Designing a nanobody against a Chitinophaga GLPGLI family protein

The target is a GLPGLI family protein from Chitinophaga, possibly a single domain of it: MRTLYILIAVCLLGIQSLTAQQRFPSSGTITFEKTINMHAYINKRIKERPDDGMSKQFFESWRNSNPQFKRLNAKLSFAANRTLFTPMPDPGAQDFMSNSPGVYQANLIYTDLTTGLYTCQKQVYGDNMLINDTARAIQWKITSETREIAGYQCRRANAIVMDSIYVVAFYTDQIHVSGGPESFTGLPGMILGIALPHDNVTWFATNVDLTSVPATSIVPPKKGMPVTAAGMKEKIKSVWGNNGGSYIWWLLL

The starting nanobody, numbered sequentially along its chain, is: QVQLQESGGGLVQAGGSLRLSCAASGSISNILATGWYRQAPGKEREFVATILRSGVINYADSVKGRFTISRDNAKNTVYLQMNSLKPEDTAVYYCAVLTYSRRRGYQLDDYWGQGTQVTVSS

A model of the two together, with the target as the first chain:
């Protein structure tokens, strides 16, 4: 009697372990919400302008008549250790602020997590650029802090990218794909949250749908002038000179 | 490149009215805001009124209730209706536009008119 119950319990634990091992969610679609603190963004623009120009009046008037937070959606599809990050259309106003690189970029990003290569279709000056390069090698420092995002237990990791941009990520090992929103990759699980605490912007998953997607739908974009990341940086600098300042890193992110 | 043509200045008695016009031409699709500034002799240039591309309007406190900014999009012209004029309103009035250029790193540039004299006699 006791030996039979022990054997049944061991079999039930073995069945559960086999079922868990056969559940390797490696395909699906994640909806991200990007949130920008627009008033913090505008405050920086005001401080950069002389008091006697029209730009201060414009930014003050804009800030006083617009919400503090702007929210934008994007989707991340993944299958076969590849990801495709697809921006959703901006439903907001078609003003200058909506088109700033610090607010909105229509980045279509394919990443092959096996090779570490990515292809990004990006629009600069109304022209499409097609960036082919190695994904950024991010030196993550994984912490013990955890939080729940979209029903998934996530662990915090921190990094600095481009020598000065602080990144906080939250990733889940319940999804065995080292991907994330935009170009953020390289954690042992799917990134469901990104915060840039000094730049007042976040990406958080709002929905995770593990319904399989065809691997044939996870393909690199093909539209635009082929460049490397370094080549694009040089092209932007040749047109903007020193005027682009802090906006260059937004375009490189 | 935006060109501005101002008109409507002149001499008026206190309590009178004038209407200034600012016609814009050139690359007007990049205009984010149009405004009026004024400069009295020996004083710094000061803000009077602005109208954003969105239609949001702002006034300096000294002119609220007396001045009205408006826009005619068909003519690409911005107006400043000045009522209940005071001697303190005597100044050269400048039309200005704020523009941007994505090609220059989203650089903001001001373009200014030549100015039009407004003189309010007591």
């Amino acid at each position: 009697m006791r030996t039979l119950y022990i054997l049944i319990a061991v079999c039930l634990l073995g069945i559960q372990s086999l079922t868990a091992q056969q559940r390797f969610p490696s395909s699906g679609t994640i909806t991200f919400e990007k949130t920008i603190n627009m008033h913090a963004y505008i405050n920086k623009r005001i401080k950069e302008r002389p008091d006697d120009g029209m730009s201060k009046q414009f930014f003050e008037s804009w800030r006083n008549s617009n919400p503090q937070f702007k929210r934008l959606n994007a989707k991340l599809s993944f299958a076969a250790n590849r990801t495709l990050f697809t921006p959703m259309p901006d439903p907001g106003a078609q003003d200058f602020m909506s088109n700033s690189p610090g607010v909105y970029q229509a980045n279509l990003i394919y990443t092959d997590l096996t090779t570490g290569l990515y292809t990004c279709q990006k629009q600069v000056y109304g022209d499409n650029m097609l960036i082919n390069d190695t994904a950024r090698a991010i030196q993550w420092k994984i912490t013990s802090e955890t939080r729940e995002i979209a029903g998934y237990q996530c662990r915090r990791a921190n990094a600095i990218v481009m020598d000065s941009i602080y990144v906080v990520a939250f990733y889940t090992d319940q999804i065995h794909v080292s991907g994330g929103p935009e170009s953020f990759t390289g954690l042992p699980g799917m990134i469901l949250g990104i915060a840039l605490p000094h730049d007042n912007v976040t990406w958080f998953a709002t929905n995770v749908d593990l319904t399989s997607v065809p691997a044939t739908s996870i393909v690199p974009p093909k539209k635009g002038m082929p460049v490397t990341a370094a080549g694009m940086k040089e092209k932007i600098k040749s047109v903007w000179g020193n005027n682009g300042g802090s906006y260059i890193w937004w375009l490189l992110l | 490149q935006v060109q501005l043509q101002e008109s409507g200045g002149g001499l008026v008695q206190a309590g009178g009215s004038l209407r200034l016009s600012c016609a814009a031409s050139g690359s007007i699709s990049n205009i984010l805001a149009t405004g009026w500034y004024r400069q009295a002799p020996g004083k710094e240039r000061e803000f009077v009124a602005t109208i954003l591309r969105s239609g949001v309007i702002n006034y300096a406190d000294s002119v609220k209730g007396r001045f009205t900014i408006s826009r005619d999009n068909a003519k690409n012209t911005v107006y400043l209706q000045m009522n209940s004029l005071k001697p303190e309103d005597t100044a050269v009035y400048y039309c200005a536009v704020l523009t941007y250029s994505r090609r220059r790193g989203y650089q903001l540039d001001d373009y200014w008119g030549q100015g039009t004299q407004v003189t309010v006699s007591s």

Every structure and binding outcome here is a computed prediction, not a measurement.

The first design changes the binder's Ala33 to Phe in CDR1 and Tyr100 to Met in CDR3. Ala33 only grazes the target's Met54 and Phe58, while Tyr100 rests on its Phe96. Are these substitutions harmful or helpful to predicted binding? Helpful, apparently, and both are carried forward. Phe33 lies against the target's Met54, Gln57 and Phe58. Met100 keeps the Phe96 contact, although the binder's Tyr106 and Leu108 lose theirs. The new ring plausibly fills space that alanine leaves empty, but the gain belongs to the pair.

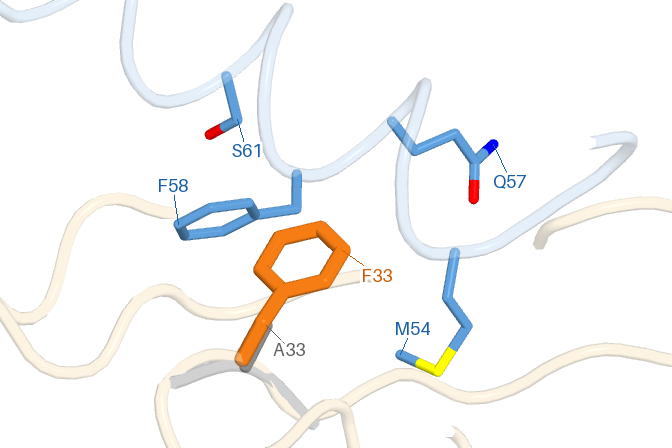
Ala33 to Phe beside the target's Met54, Gln57 and Phe58, with the old side chain gray, the new one orange and target residues blue. Dashes in these pictures mark polar contacts in a single prediction; a bond that most other predictions lack is treated as absent in the text.

Take Val56 to Thr in CDR2 and Ala96 to Ser in CDR3, which touch the target's Ser65 and Met54 respectively. Would this design outcompete the best design so far? No, it is predicted to lose badly, and it is set aside. Its position on the target is too uncertain to read contacts from. Both substitutions put a hydroxyl on a small nonpolar contact, which may be costly without a hydrogen-bond partner.

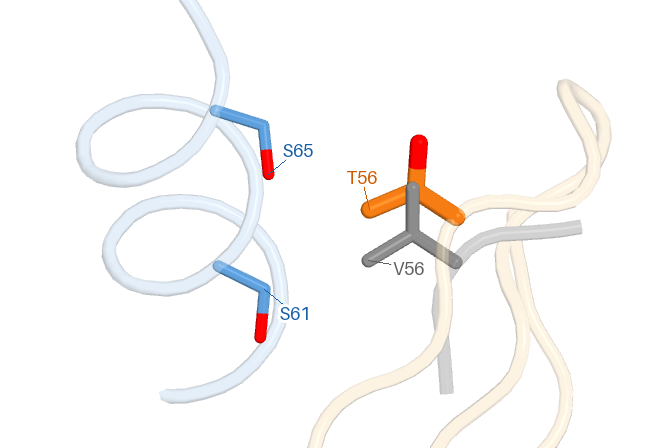
Val56 to Thr, near the target's Ser61 and Ser65.

The binder's Thr50 in CDR2 brushes the target's Gln57, and Gly105 in CDR3 sits lightly against the target's Tyr125, Trp240, Asn243 and Tyr247. What do Thr50 to Gln and Gly105 to Leu do to predicted affinity? They reduce it sharply, so neither is kept. No reliable complex emerges. Both side chains grow, so crowding is a possible cause.

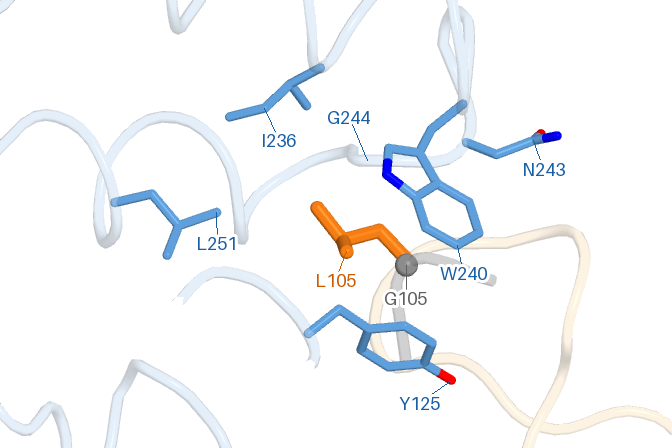
Gly105 to Leu, among target residues including Tyr125, Trp240 and Asn243.

Now Val56, which contacts the target's Ser65, goes to Leu, and Gly105, near the target's Trp240, goes to Ser. Would this be expected to raise or lower binding relative to the best design so far? Lower it, most likely by a lot, and the design is dropped. Leu56 still meets Ser65, while Ser105 touches Trp240 and hydrogen-bonds to the backbone of the target's Gly244. However, the binder's Arg102 loses the target's Tyr125. Even a small side chain at 105 may shift the loop, and a new hydrogen bond does not guarantee a gain.

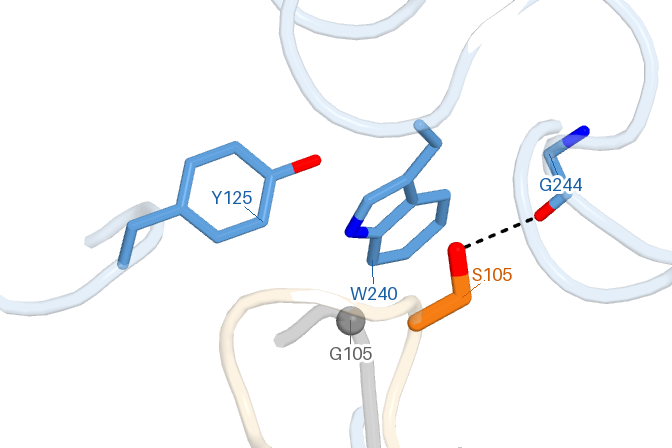
Gly105 to Ser, with the target's Tyr125, Trp240 and Gly244.

Consider Gly35 to Phe in CDR1 and Arg103 to Ile in CDR3. Gly35 has only a faint contact with the target's Met54, as Arg103 does with its Tyr125 and Trp240. Does the pair harm or help predicted binding? It apparently does great harm, and is not kept. The modelled placement is unreliable. A ring may simply not fit where glycine stands, though the isoleucine could also be responsible.

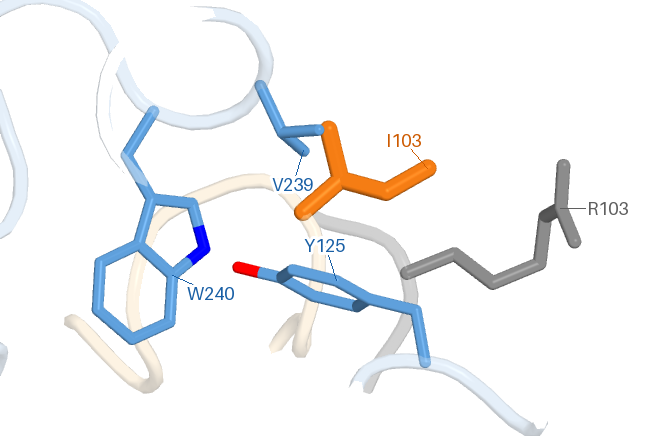
Arg103 to Ile, near the target's Tyr125, Val239 and Trp240.

The next design returns Phe33 to Ala and changes Gln107 to Arg in CDR3. Phe33 covers the target's Met54, Gln57 and Phe58, and Gln107 hydrogen-bonds to its Asn243. Would this outcompete the best design so far? No, it is predicted to lose, so Phe33 and Gln107 stay. Ala33 hardly reaches Met54 and Phe58, and Arg107 only skims the target's Arg45 and Asn243. The binder's Met100 gains the target's Met97, but that seems too little to offset the lost ring and hydrogen bond.

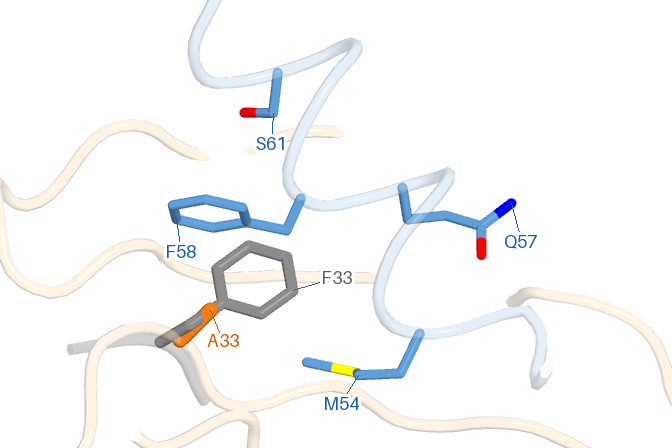
Phe33 to Ala, facing the target's Met54, Gln57 and Phe58.

What happens to predicted affinity with Phe33 to Leu and Gly105 to Tyr, the first on the target's Met54, Gln57 and Phe58, the second close to its Tyr125 and Trp240? It falls steeply, and both are discarded. Leu33 keeps the same partners, and Tyr105 spreads across the target's Pro101, Val124, Tyr125, Trp240, Tyr247 and Leu251. The binder's Tyr106 and Leu108 regain the target's Phe96, and Gln107 hydrogen-bonds to the target's Arg49, while the binder's Arg102 again loses Tyr125. These contacts alone do not explain so large a drop, which may reflect a strained CDR3.

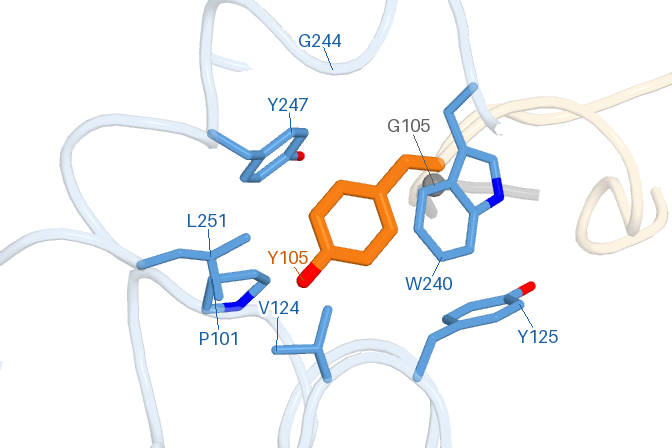
Gly105 to Tyr, among target residues including Pro101, Tyr125, Trp240 and Tyr247.

In CDR3, Leu98 sits against the target's Met54 and Phe58, and Gly105 just reaches its Tyr125 and Trp240. Should Leu98 to Tyr with Gly105 to Ile raise or lower binding? Lower it greatly, the prediction says, so the best design so far stands. No dependable binding arrangement is found. Tyrosine may be too bulky for the leucine's place. Every replacement of Gly105 has also come in a much poorer design, suggesting that the loop needs glycine's small size or backbone freedom, though each came with another substitution.

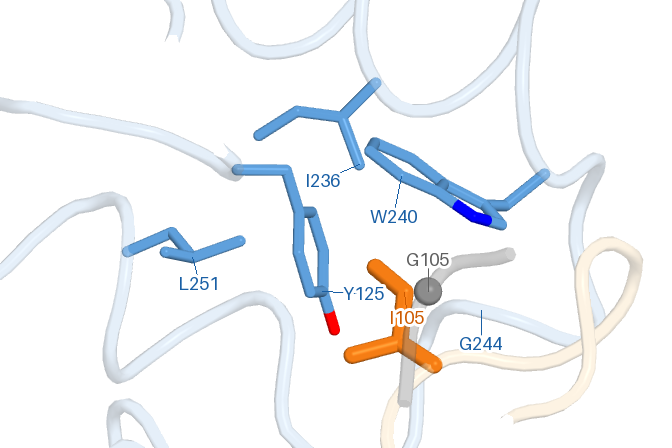
Gly105 to Ile, near the target's Tyr125, Trp240 and Gly244.

Leu52 in CDR2 leans on the target's Phe58 and Ser61, while Asp110 in CDR3 scarcely meets its Met54. Is Leu52 to Ile with Asp110 to Leu harmful or helpful? Very harmful to predicted binding, apparently, and neither is retained. The complex cannot be modelled with confidence. Isoleucine branches closer to the backbone than leucine and may fit the target's helix less well, while Leu110 removes a negative charge.

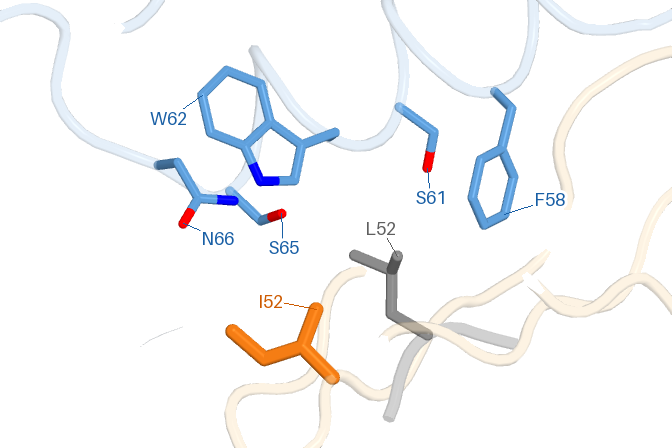
Leu52 to Ile, beside the target's Phe58, Ser61 and Trp62.

Would a design with Leu108 to Arg and Asp110 to Ile outcompete the best design so far, where these CDR3 residues respectively lie against the target's Arg49 and Phe59 and graze its Met54? No, it is expected to fall far behind, and is left out. Ile110 settles on Met54 and Arg108 keeps the leucine's partners, but its positive charge comes close to the target's Arg45 and Arg49. The binder's Leu52 also loses the target's Ser61, and Arg102 loses the target's Tyr125. Charge repulsion is a likely contributor, perhaps worsened by removing the aspartate.

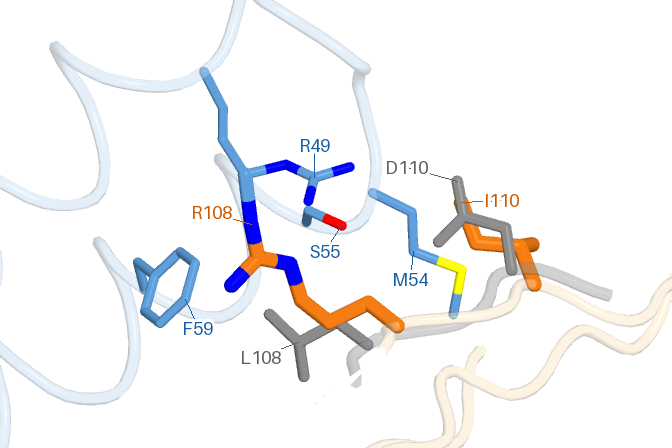
Leu108 to Arg and Asp110 to Ile, with the target's Arg49, Met54 and Phe59.

Gly35 lies at the edge of the target's Met54, and Arg102 in CDR3 rests on the target's Tyr125 and hydrogen-bonds to its Gln123. What do Gly35 to Ser and Arg102 to Tyr do to predicted affinity? They cut it severely and are not adopted. The model gives no trustworthy contacts. Tyrosine may fail to reproduce arginine's flexible reach, or position 35 may have no room for any side chain, which would also fit the result with phenylalanine.

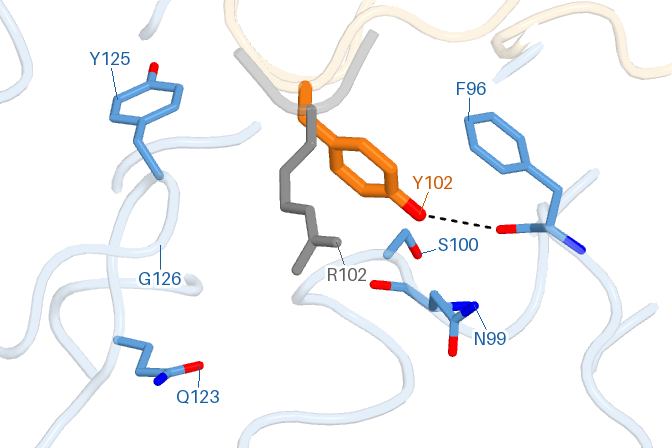
Arg102 to Tyr, near the target's Gln123 and Tyr125.

Next come Leu32 to Phe in CDR1 and, again, Gln107 to Arg. Leu32 contacts the target's Phe58 and Phe96, and Gln107 hydrogen-bonds to its Asn243. Would binding be expected to rise or fall? Rise, most likely, and this becomes the best design so far. Phe32 meets the same target rings, and this time Arg107 keeps the Asn243 hydrogen bond. The binder's Met100 and Asp110 gain contacts with the target's Met97 and Asp52 respectively. A larger aromatic face plausibly suits the phenylalanines, though the credit cannot be divided. Arg107's presence here also suggests that its earlier setback owes much to losing Phe33.

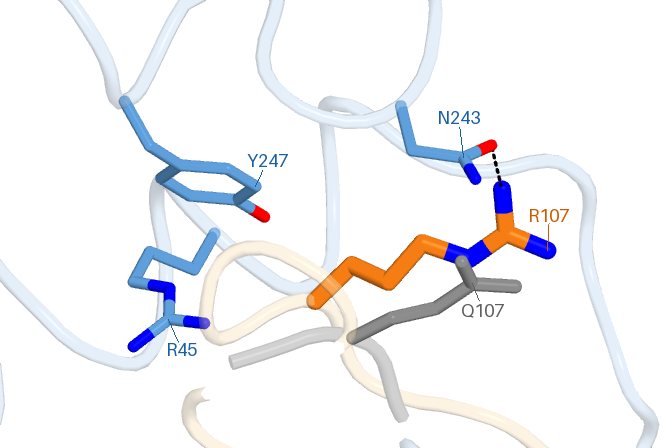
Gln107 to Arg, with the target's Arg45, Asn243 and Tyr247.

Leu98 still lies on the target's Met54 and Phe58, and Asp109 in CDR3 is just within reach of its Arg49. Are Leu98 to Phe and Asp109 to Ile harmful or helpful? Strongly harmful in the prediction, so both are passed over. The binder finds no convincing placement. As with tyrosine, a ring at 98 may crowd the site, and losing an acid near Arg49 could add to the cost.

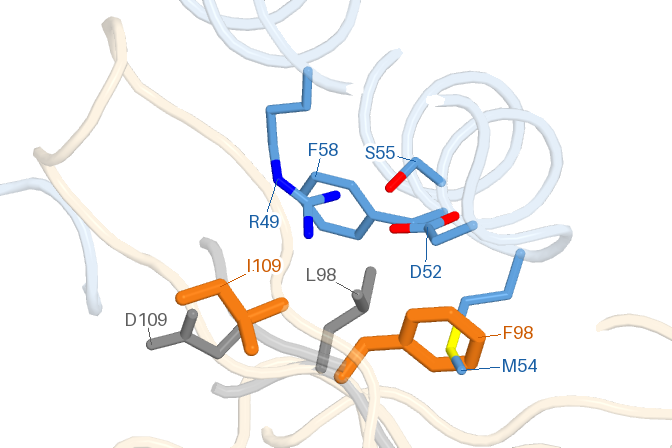
Leu98 to Phe and Asp109 to Ile, laid onto the earlier design's pose near the target's Arg49, Met54 and Phe58.

Leu52 now contacts the target's Phe58, Ser61 and Trp62. Tyr106 in CDR3 lies against the target's Ser100, Pro101 and Trp240, with a backbone hydrogen bond to its Arg45. Would Leu52 to Ser with Tyr106 to Gly outcompete the best design so far? No, it is predicted to lose heavily, and is not taken further. Its contacts are too uncertain to describe, but both substitutions probably strip away useful nonpolar surface.

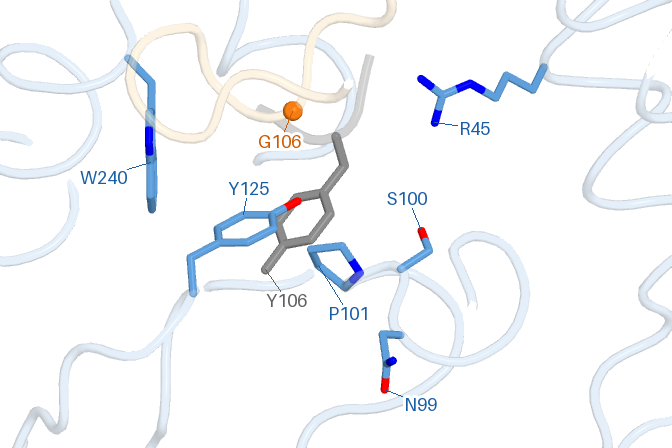
Tyr106 to Gly, near the target's Arg45, Ser100, Pro101 and Trp240.

Within CDR3, Arg104 lightly touches the target's Asn243, and Tyr106 lies on its Pro101 and Trp240. What do Arg104 to Lys and Tyr106 to Pro do to predicted affinity? They reduce it greatly, and the original residues stay. Again the placement is unreliable. Lysine preserves the charge, so suspicion falls more on proline, which, like glycine, removes the aromatic ring and alters the backbone's freedom.

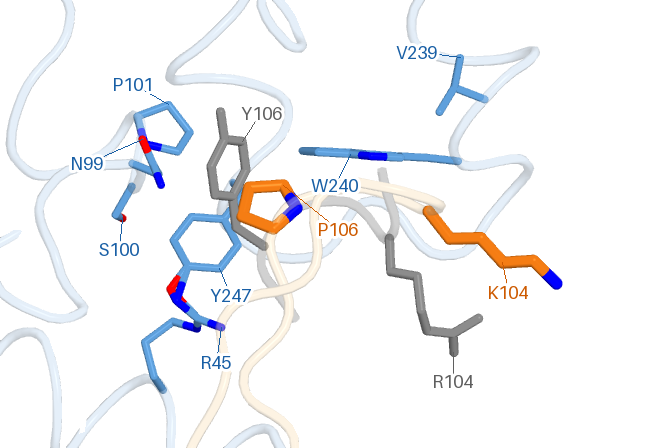
Tyr106 to Pro and Arg104 to Lys, with target residues including Arg45, Pro101 and Trp240.

Ile57 in CDR2 has no steady target contact, and Arg103 only brushes the target's Trp240. Relative to the best design so far, would Ile57 to Thr and Arg103 to Phe be expected to raise or lower binding? Raise it, most likely, and both are kept. Thr57 likewise makes no lasting contact, while Phe103 rests on the target's Tyr125. That aromatic pairing, which the earlier isoleucine could not offer, is the visible explanation, although an indirect effect of Thr57 remains possible.

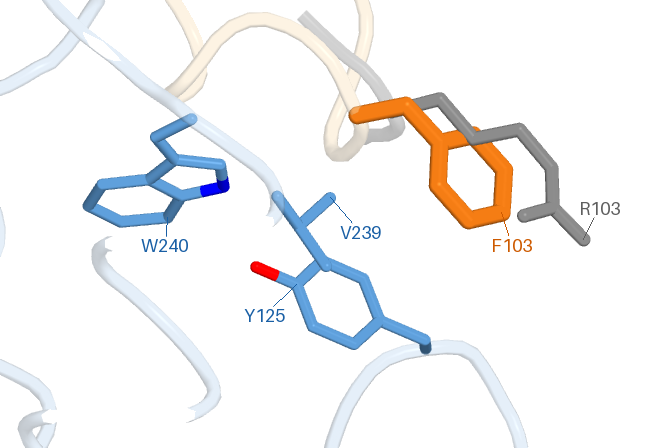
Arg103 to Phe, beside the target's Tyr125, Val239 and Trp240.

This design is the best overall, with a confidently modelled interface and far better predicted binding than the start. It carries Leu32 to Phe, Ala33 to Phe, Ile57 to Thr, Tyr100 to Met, Arg103 to Phe and Gln107 to Arg: QVQLQESGGGLVQAGGSLRLSCAASGSISNIFFTGWYRQAPGKEREFVATILRSGVTNYADSVKGRFTISRDNAKNTVYLQMNSLKPEDTAVYYCAVLTMSRFRGYRLDDYWGQGTQVTVSS

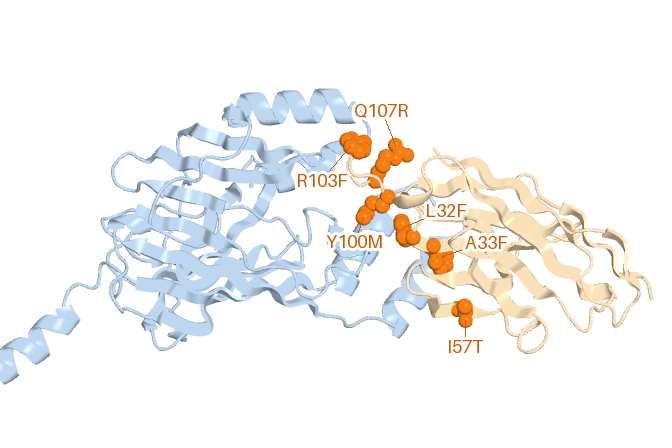
The final complex, with the target pale blue, the binder pale orange and side chains that differ from the start shown as orange spheres.

What does this target want from a binder? The predictions favor close nonpolar cover of its Met54, Phe58, Phe96 and Met97, supplied by phenylalanines at binder positions 32 and 33, leucines at 52 and 98, and methionine at 100. Small nonpolar Val56 and Ala96 complete that surface, while the binder's Tyr37 and Asn58 hydrogen-bond to the target's Gln57 and Ser61.

Around the target's Tyr125, Pro101 and Trp240, the predictions favor a CDR3 with Arg102, aromatic rings at 103 and 106, and a hydrogen-bonding side chain at 107 for the target's Asn243. Near the target's Arg49, they favor uncharged Leu108 and the acids at 109 and 110, with Asp110 forming a salt bridge in the final model.

They disfavor side chains at the binder's Gly35 and Gly105, rings at 98, reshaping Leu52, removing the Tyr106 ring, and positive charge at 108. Because every design changes residues in pairs, these preferences are inferred from patterns and are not isolated effects.